The binder covered a patch of a bacterial DinB superfamily protein where a helix near the end of the chain lay beside several loops. The helix presented an aromatic ring, a glutamine and a group of aliphatic side chains edged by a lysine, while one neighbouring loop held a leucine among polar residues.

The target had the sequence: MSVSAHLAKHIRAVHFGGNWTSINLKDLLFDVTWQEATTKVQNLNTILALTYHVSYYVTGVLEVFQNRPLEIRDKFSYNHPSISSGADWRHMLDTIYKNAETLAQHIEAIPESQIWEDFVDAKYGNYFSNINGIIEHTHYHLGQIAVIKKLLRTNNS

The starting design, a helical minibinder of 67 residues, was: SAEELAQQLRDLFEEAIENDDEAFFKAALFGLKGLGEDPNISPEEAEEIRRAAMKDLPESWFRLLNQ

Here is the predicted structure of the unmutated complex.
Amino acid sequence: MSVSAHLAKHIRAVHFGGNWTSINLKDLLFDVTWQEATTKVQNLNTILALTYHVSYYVTGVLEVFQNRPLEIRDKFSYNHPSISSGADWRHMLDTIYKNAETLAQHIEAIPESQIWEDFVDAKYGNYFSNINGIIEHTHYHLGQIAVIKKLLRTNNS
Amino acid sequence: SAEELAQQLRDLFEEAIENDDEAFFKAALFGLKGLGEDPNISPEEAEEIRRAAMKDLPESWFRLLNQ
């Protein structure tokens, strides 16, 4: 399996399943209501904020694969839209899942040597580092979402 | 409060151990590493929460991170 195919597999795994933690975004969120997603537990980020945060970086990298500028700005990574209905929440999730699959398709299609080339500019590192970075970043936030989901359901009666 | 959150997290780890829920335990450990990214939690507070939540948990369960 090529490095690019392995990275694409991992992008799919953190969103759809098959990673080493056995937790993925789609299965974690399928039964989360928009009310739960927008509920704050103490000083933690909401499930909505974390879900958006993860998708923000996936989308930013996807834009580069689609020949658009790299426009990731960390200060905007939590600027999620207002969610006030199940339809709003489901639409956001569907968009996130579609973008993750599209990114995986782009990654697995690139030449093996491109993985080690500069991502946009040398100051941003290579393709491997950027793709691997969003995979690792996603794992951290999957854990946070899982914890918050459990806390909400333990504290609700 | 940070003390209340640490206790809630500890309770979740203990529940995962009681139920042999390795998948949740692994996910929660990774989630603890992400606490410092929360703008409402200082790095010092995040470390205290992690330490208090993980105190005296079985060492064998921390090895799950290598599986």

All structures were modelled, and every effect on binding was estimated from those models without any test in the laboratory.

At the outset, the binder's first helix set L5 against target L44, and Q8 and L12 against target L151, with L12 also reaching target K150. Its second helix laid F24 across target A146, V147 and K150 and brought F30 and K33 to target Y140. Each trial altered the working design, meaning the best one found up to that point.

The first trial combined L9I, D20N and F30L. Binder F30 had rested against target Y140, L9 had grazed target V147, and D20 had made no lasting contact. Binding was examined for the variant, and the prediction was a gain over the starting design. L30 still lay against the tyrosine, so that contact did not require an aromatic partner, while I9 and N20 behaved like their predecessors. The contacts did not explain the gain, and all three replacements entered the working design.

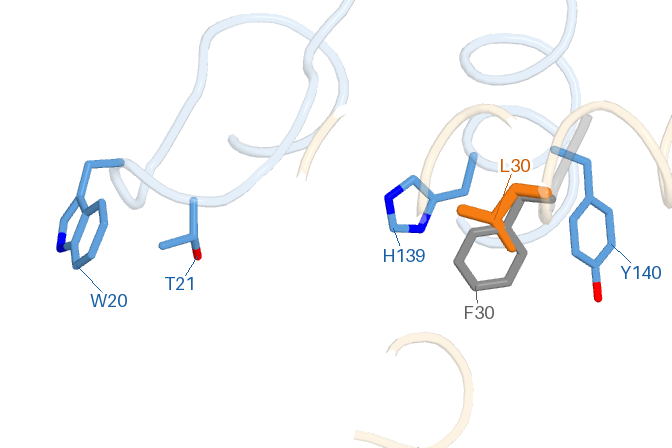
F30L is shown beside target W20, T21, H139 and Y140, with the old side chain gray, the new one orange and target residues blue. Here and below, any dashes link polar atoms that lie close in one sampled model; the text goes by what most predictions agree on, which may be fewer bonds.

Next, N40Q lengthened a binder loop residue that had been hydrogen bonded to target N45. Checked in silico, it looked like a wash and was not kept. The glutamine bonded to target K40 instead, which suggested an exchange of one polar contact for another of similar worth.

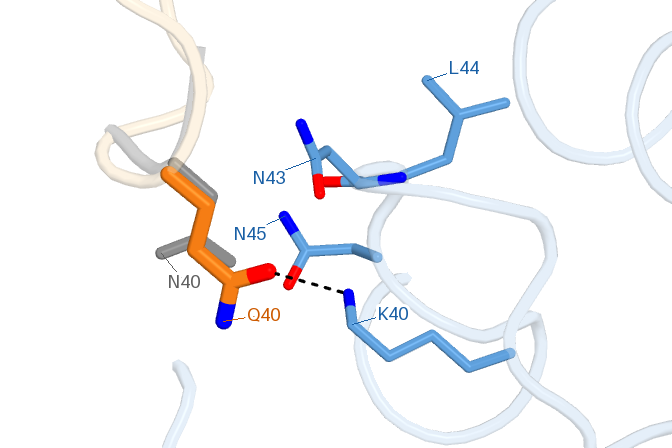
N40Q is shown near target K40, N43, L44 and N45.

G31L, D38S and N40Y were tried together. Binder G31 had lightly met target Y140, G143 and Q144, and both D38 and N40 had bonded to target N45. The result was a binder predicted to grip far less firmly than the working design. It could not be placed reliably on the target. Leucine may have crowded the close approach of the two helices, or the loop may have lost its polar anchors, but the effects were not separated.

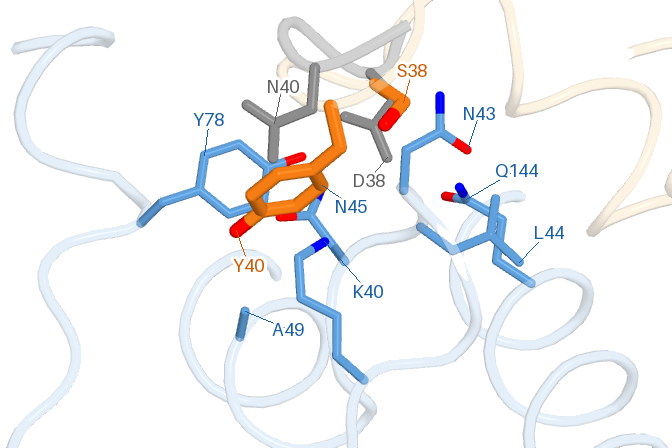
N40Y and D38S are shown near target K40, N45 and Y78, with the variant laid onto the earlier design's pose.

L12Q put an amide in place of the binder leucine that lay against target K150 and L151. The computed verdict was a large loss, and no dependable binding arrangement remained. Because this replacement stood alone, it marked position 12 as important, probably because the target's leucine and the hydrocarbon stem of its lysine favoured a nonpolar cover.

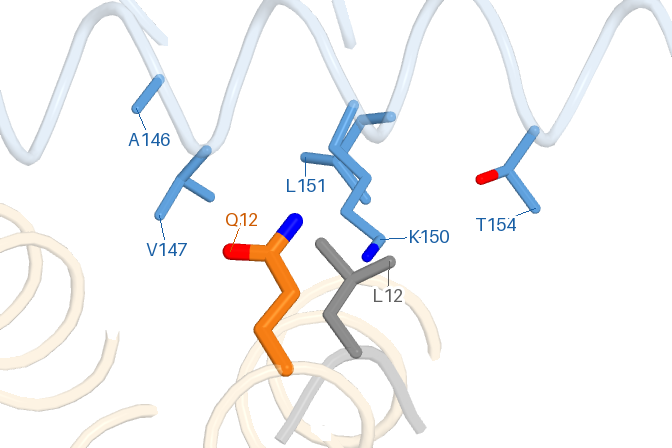
L12Q is shown with target V147, K150 and L151.

The following trial joined A27I, L30G, L35I and E45V. Binder A27 had sat against target I23 and L30 against target Y140; L35 had brushed target L44 and Q144, and E45 had bonded to target N43. Predicted binding showed a large loss relative to the working design, and the binder's position became uncertain. Extra bulk at 27 and a flexible glycine within the helix at 30 were both plausible causes.

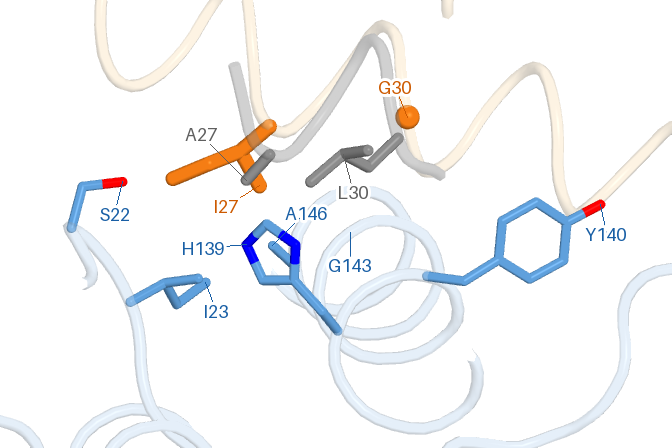
A27I and L30G are shown near target I23, H139, Y140 and G143.

I9L and E45L restored the original leucine at a position skimming target V147 and replaced the glutamate bonded to target N43. In silico, the pair looked like a downgrade. Binder L9 kept the faint contact, whereas L45 found no steady partner. The lost hydrogen bond may have mattered, although the reversal at 9 could also have contributed.

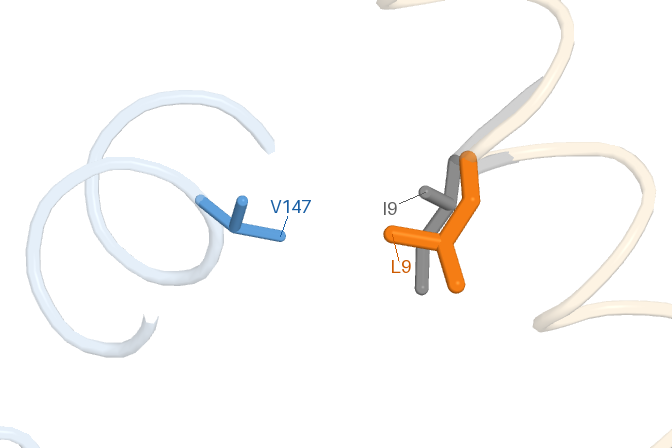
I9L is shown beside target V147.

K33G removed a side chain of the binder's second helix that had leaned on target Y140. This yielded a binder expected to hold the target less firmly. Glycine scarcely reached the ring, and binder L30 also lost its packing there, despite new contacts elsewhere from binder L5 to target Q42 and binder K26 to the backbone of target W20. Glycine probably loosened the stretch of helix facing the tyrosine.

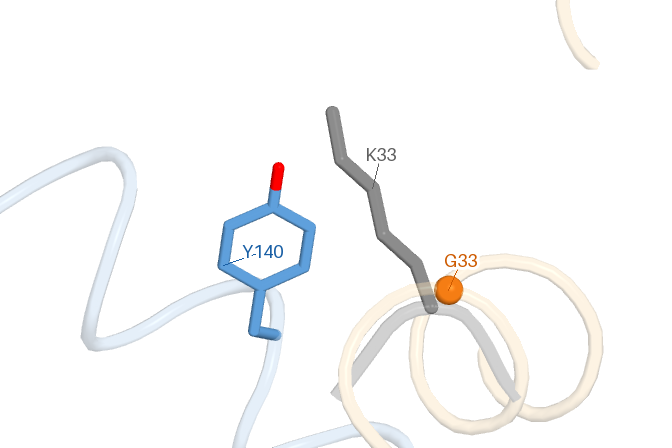
K33G is shown beside target Y140.

G34A added a methyl group where the binder had only glancing contact with target Y140 and Q144. The predicted verdict was a loss. Alanine packed against both residues, so the added contact did not account for the result. The methyl may have held the helices slightly apart, or the end of the binder helix may have preferred a backbone shape more accessible to glycine.

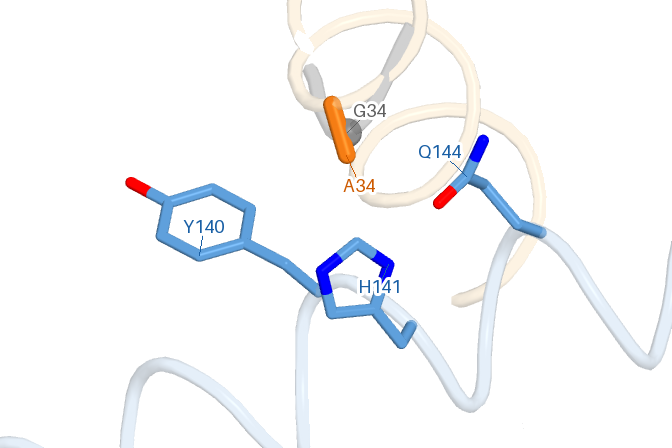
G34A is shown with target Y140, H141 and Q144.

L12V and L30A shortened two binder leucines, the first lying on target K150 and L151 and the second on target Y140. When binding was modelled, the result was a loss relative to the working design. V12 retained both partners, but A30 hardly met the tyrosine, and binder F24 lost its contact with target V147, although binder L5 gained one with target Q42. Thinner nonpolar coverage of the target helix was the likely cost.

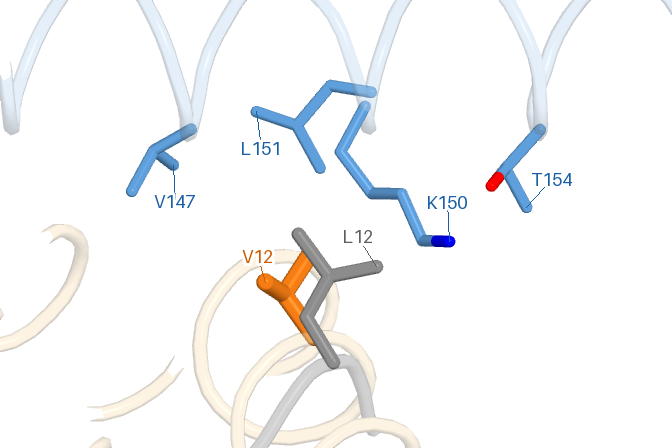
L12V is shown with target V147, K150, L151 and T154.

E4D, F13L, N40Q and F62L came next. Binder E4 had grazed target Q42 and N40 had bonded to target N45, while neither phenylalanine had steadily touched the target. The computational check indicated an upgrade, and all four were carried forward. D4 remained marginal, the new leucines stayed off the interface, Q40 bonded to target K40, and binder E15 lost its salt bridge to target K150. Since N40Q alone had been neutral, the gain presumably involved the other replacements, perhaps through packing within the binder.

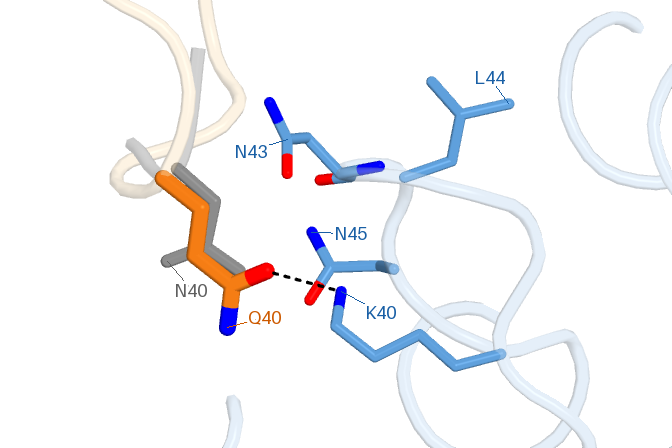
N40Q is shown against target K40, N43, L44 and N45.

Another trial combined A23D, L35E, D38E and I41V. Binder D38 had bonded to target N45, and the others had made light contacts: A23 with target S22, L35 with target L44 and Q144, and I41 with target N43 and L44. The variant was predicted to grip less firmly. E38 turned to target H53, H137 and H141, D23 and E35 touched only lightly, and V41 lost contact. Binder P39 left target Y78, and Q40 traded its bond to target K40 for contact with target L44. The new bonds to histidine apparently did not repay the rearranged loop contacts or the added charge.

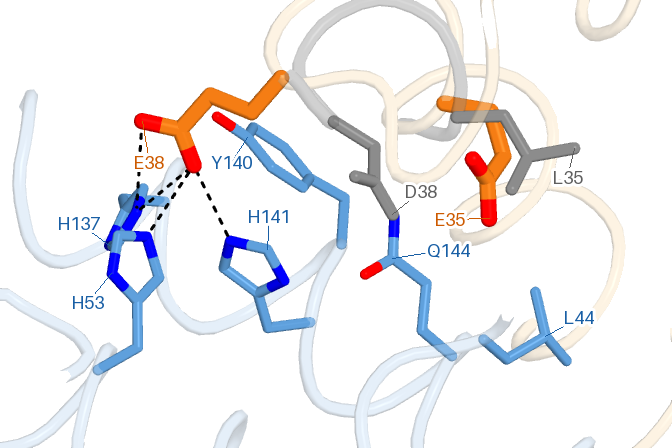
D38E and L35E are shown near target L44, H53, H137 and H141, with the old binder laid onto the new pose.

K26H and P39E replaced a binder lysine with no regular partner and a loop proline that rested on target Y78. The computed verdict was a gain, and both joined the working design. Neither new side chain held a steady contact, but the backbone of binder G31 now bonded to target Q144, and binder I41 settled against target N43. The benefit seemed indirect, possibly because a loop freed of proline let its neighbours seat better.

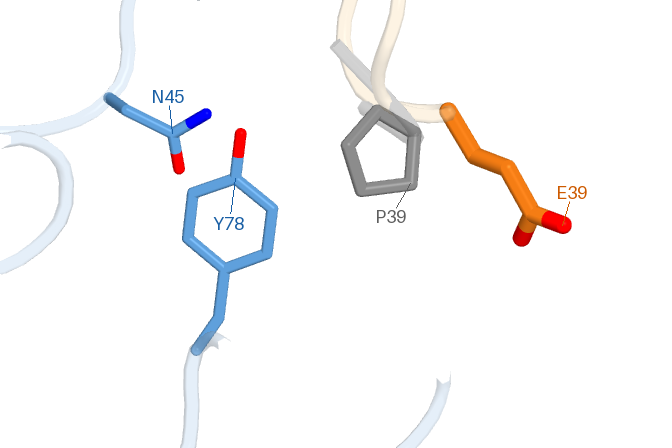
P39E is shown near target N45 and Y78.

I9F, L12I and A23Y were then introduced. Binder L12 had covered target K150 and L151, while I9 had brushed target V147 and A23 had brushed target T21 and I23. Modelled binding fell far below that of the working design. The binder shifted, bringing F9 to target L44, I12 to target V147 and Y23 just within reach of target S22. Despite new contacts, including a salt bridge from binder D21 to target K150, binder S1, Q8 and F24 lost their holds on target Q42, L151 and A146, respectively. The larger rings may have forced a poorer alignment.

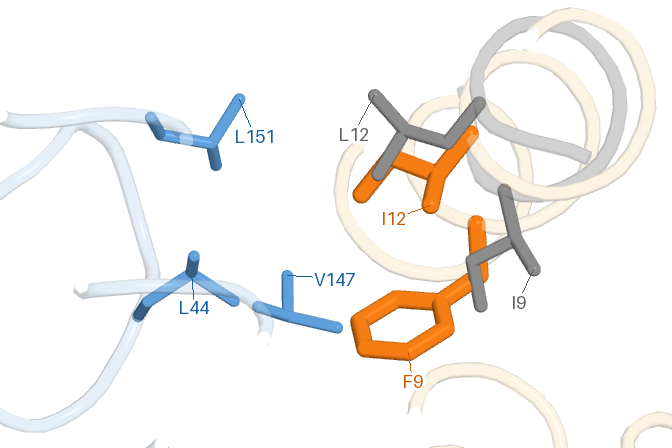
L12I and I9F are shown with target L44, V147 and L151, with the old binder laid onto the new pose.

G31H and Q40D altered the binder glycine whose backbone bonded to target Q144 and the glutamine then bonded to target K40 and N45. Checked in silico, they looked like a severe downgrade, leaving no trustworthy placement. Both trials that put a large residue at 31 thus ended alike, consistent with a lack of room there, although neither tested that position alone.

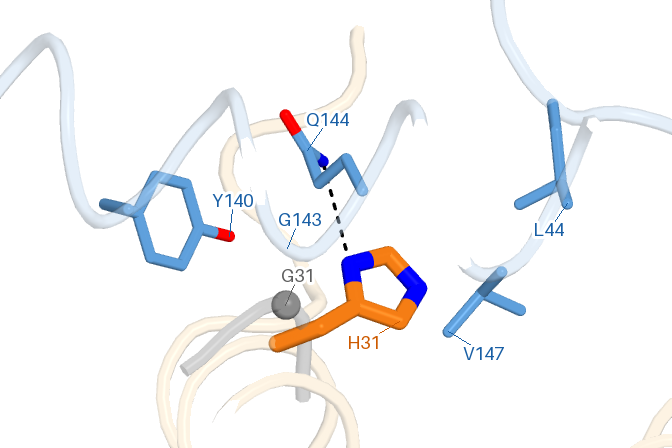
G31H is shown among target L44, Y140, G143, Q144 and V147.

K33M replaced the binder lysine that both lay against target Y140 and hydrogen bonded to it. It yielded a binder predicted to grip more firmly, and it was adopted. Methionine made only slight contact with the ring, so direct packing did not explain the gain. Unlike the earlier glycine, it preserved a long, helix-favouring side chain, and it may have spared the cost of holding a charge at the interface.

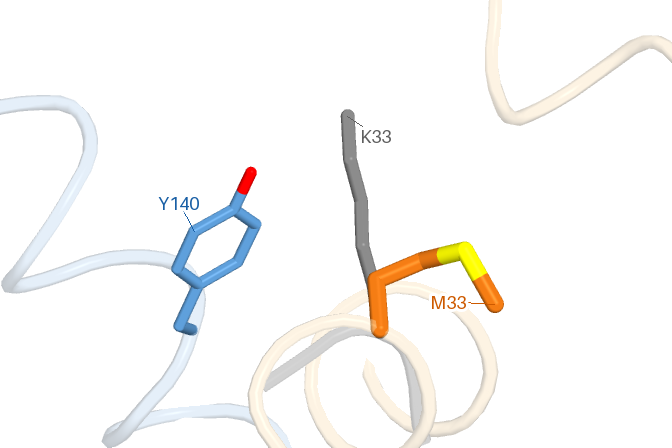
K33M is shown beside target Y140.

D4G, L5S, L12F and Q40N were made together. Binder D4 had skimmed target Q42, L5 had lain on target L44, L12 had covered target V147, K150 and L151, and Q40 had bonded to target K40. The predicted verdict was a heavy loss, with no convincing arrangement of the complex. Making one leucine small and polar and the other bulkier probably spoiled the fit of the first helix, though no single cause was isolated.

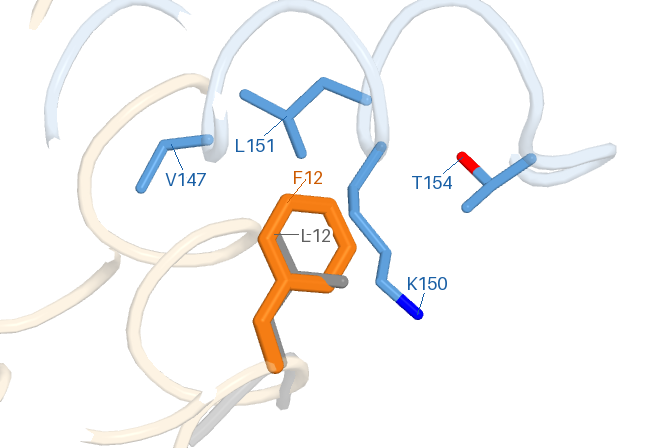
L12F is shown near target V147, K150 and L151, with the variant laid onto the earlier design's pose.

L5D by itself replaced the binder leucine that met target L44. Binding was again estimated, and the result was a large loss relative to the working design. Aspartate only grazed target Q42 and N43, while binder S1 lost its backbone bond to the former and binder I41 its packing against the latter. A carboxylate was presumably a poor partner for the target's leucine, and the disturbance spread to adjacent contacts.

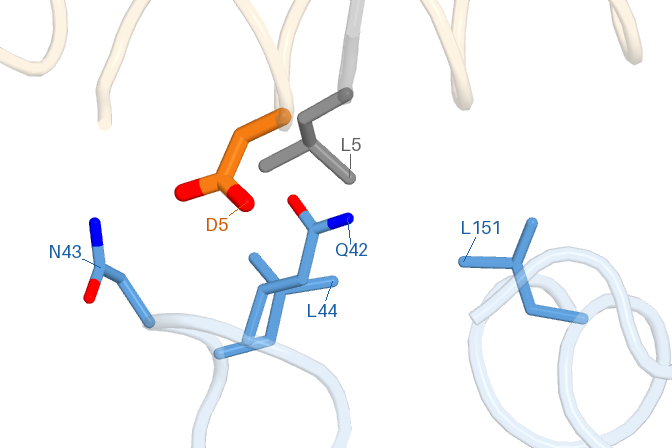
L5D is shown with target Q42, N43, L44 and L151.

L30N, M33A and D38H followed. Binder L30 had pressed against target Y140, M33 had lightly met it, and D38 had bonded to target N45 while resting on target Y78. In silico, the combination looked like a downgrade. All three new residues made only faint contact with those partners, suggesting a cost from weaker packing on the tyrosines, the missing hydrogen bond, or both.

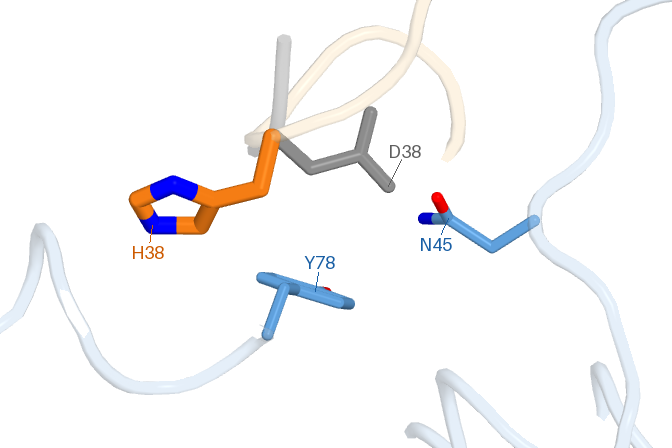
D38H is shown beside target N45 and Y78.

L5F, D21A, G34A and E45L were also combined. Binder L5 had rested on target L44, D21 had lacked a steady partner, G34 had brushed target Y140 and Q144, and E45 had grazed target N43. The resulting binder was expected to grip far less firmly, and its position on the target was unresolved. G34A had already been unfavourable alone, and a bulky ring at 5 may have added to the damage.

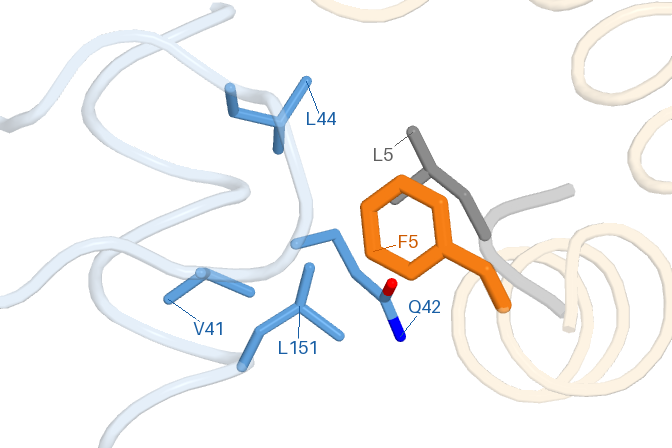
L5F is shown near target V41, Q42, L44 and L151.

The best design overall was therefore the one established by K33M, which also carried E4D, L9I, F13L, D20N, K26H, F30L, P39E, N40Q and F62L. It was predicted to bind far better than the starting design, and its interface was modelled with confidence.

Its sequence was: SAEDLAQQIRDLLEEAIENNDEAFFHAALLGLMGLGEDEQISPEEAEEIRRAAMKDLPESWLRLLNQ

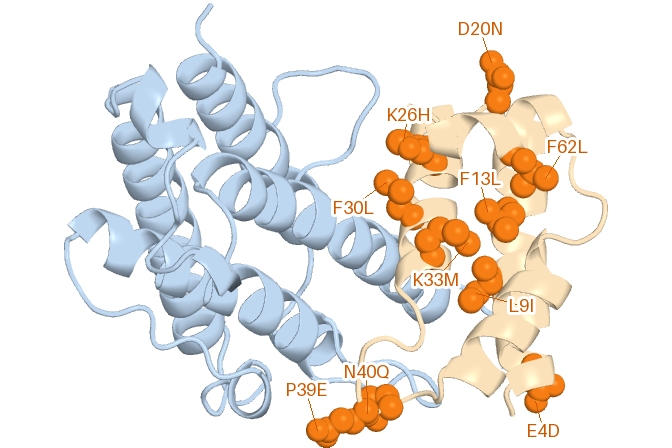
The whole final complex is shown with the target pale blue, the binder pale orange and the side chains that differ from the start as orange spheres.

The predictions favoured a binder that covered this target's nonpolar patches with closely fitting side chains. The clearest cases were leucine at 5, against target L44, and leucine at 12, against target V147, K150 and L151. Binder F24 on target A146, V147 and K150, A27 on target I23, and L30 on target Y140 completed that surface, although none of these was tested alone. Glycine was preferred at 34 and apparently at 31, near target Q144, and methionine did better than lysine or glycine at 33. Around this centre, the favoured design kept hydrogen bonds from the binder's S1 backbone and Q8 to target Q42, from D38 to target N45, and from an amide at 40 to the same target loop, where binder I41 also met target N43.

The predictions argued against a polar or charged residue at 5 or 12 and against glycine at 33. Less directly, through combined trials, they disfavoured bulk at 27 or 31, aromatic rings in place of the first helix's aliphatic contacts, a small or polar residue at 30, and replacement of the aspartate at 38. Added contacts were no guarantee of better predicted binding, and the gains came from changes that left the central nonpolar fit intact.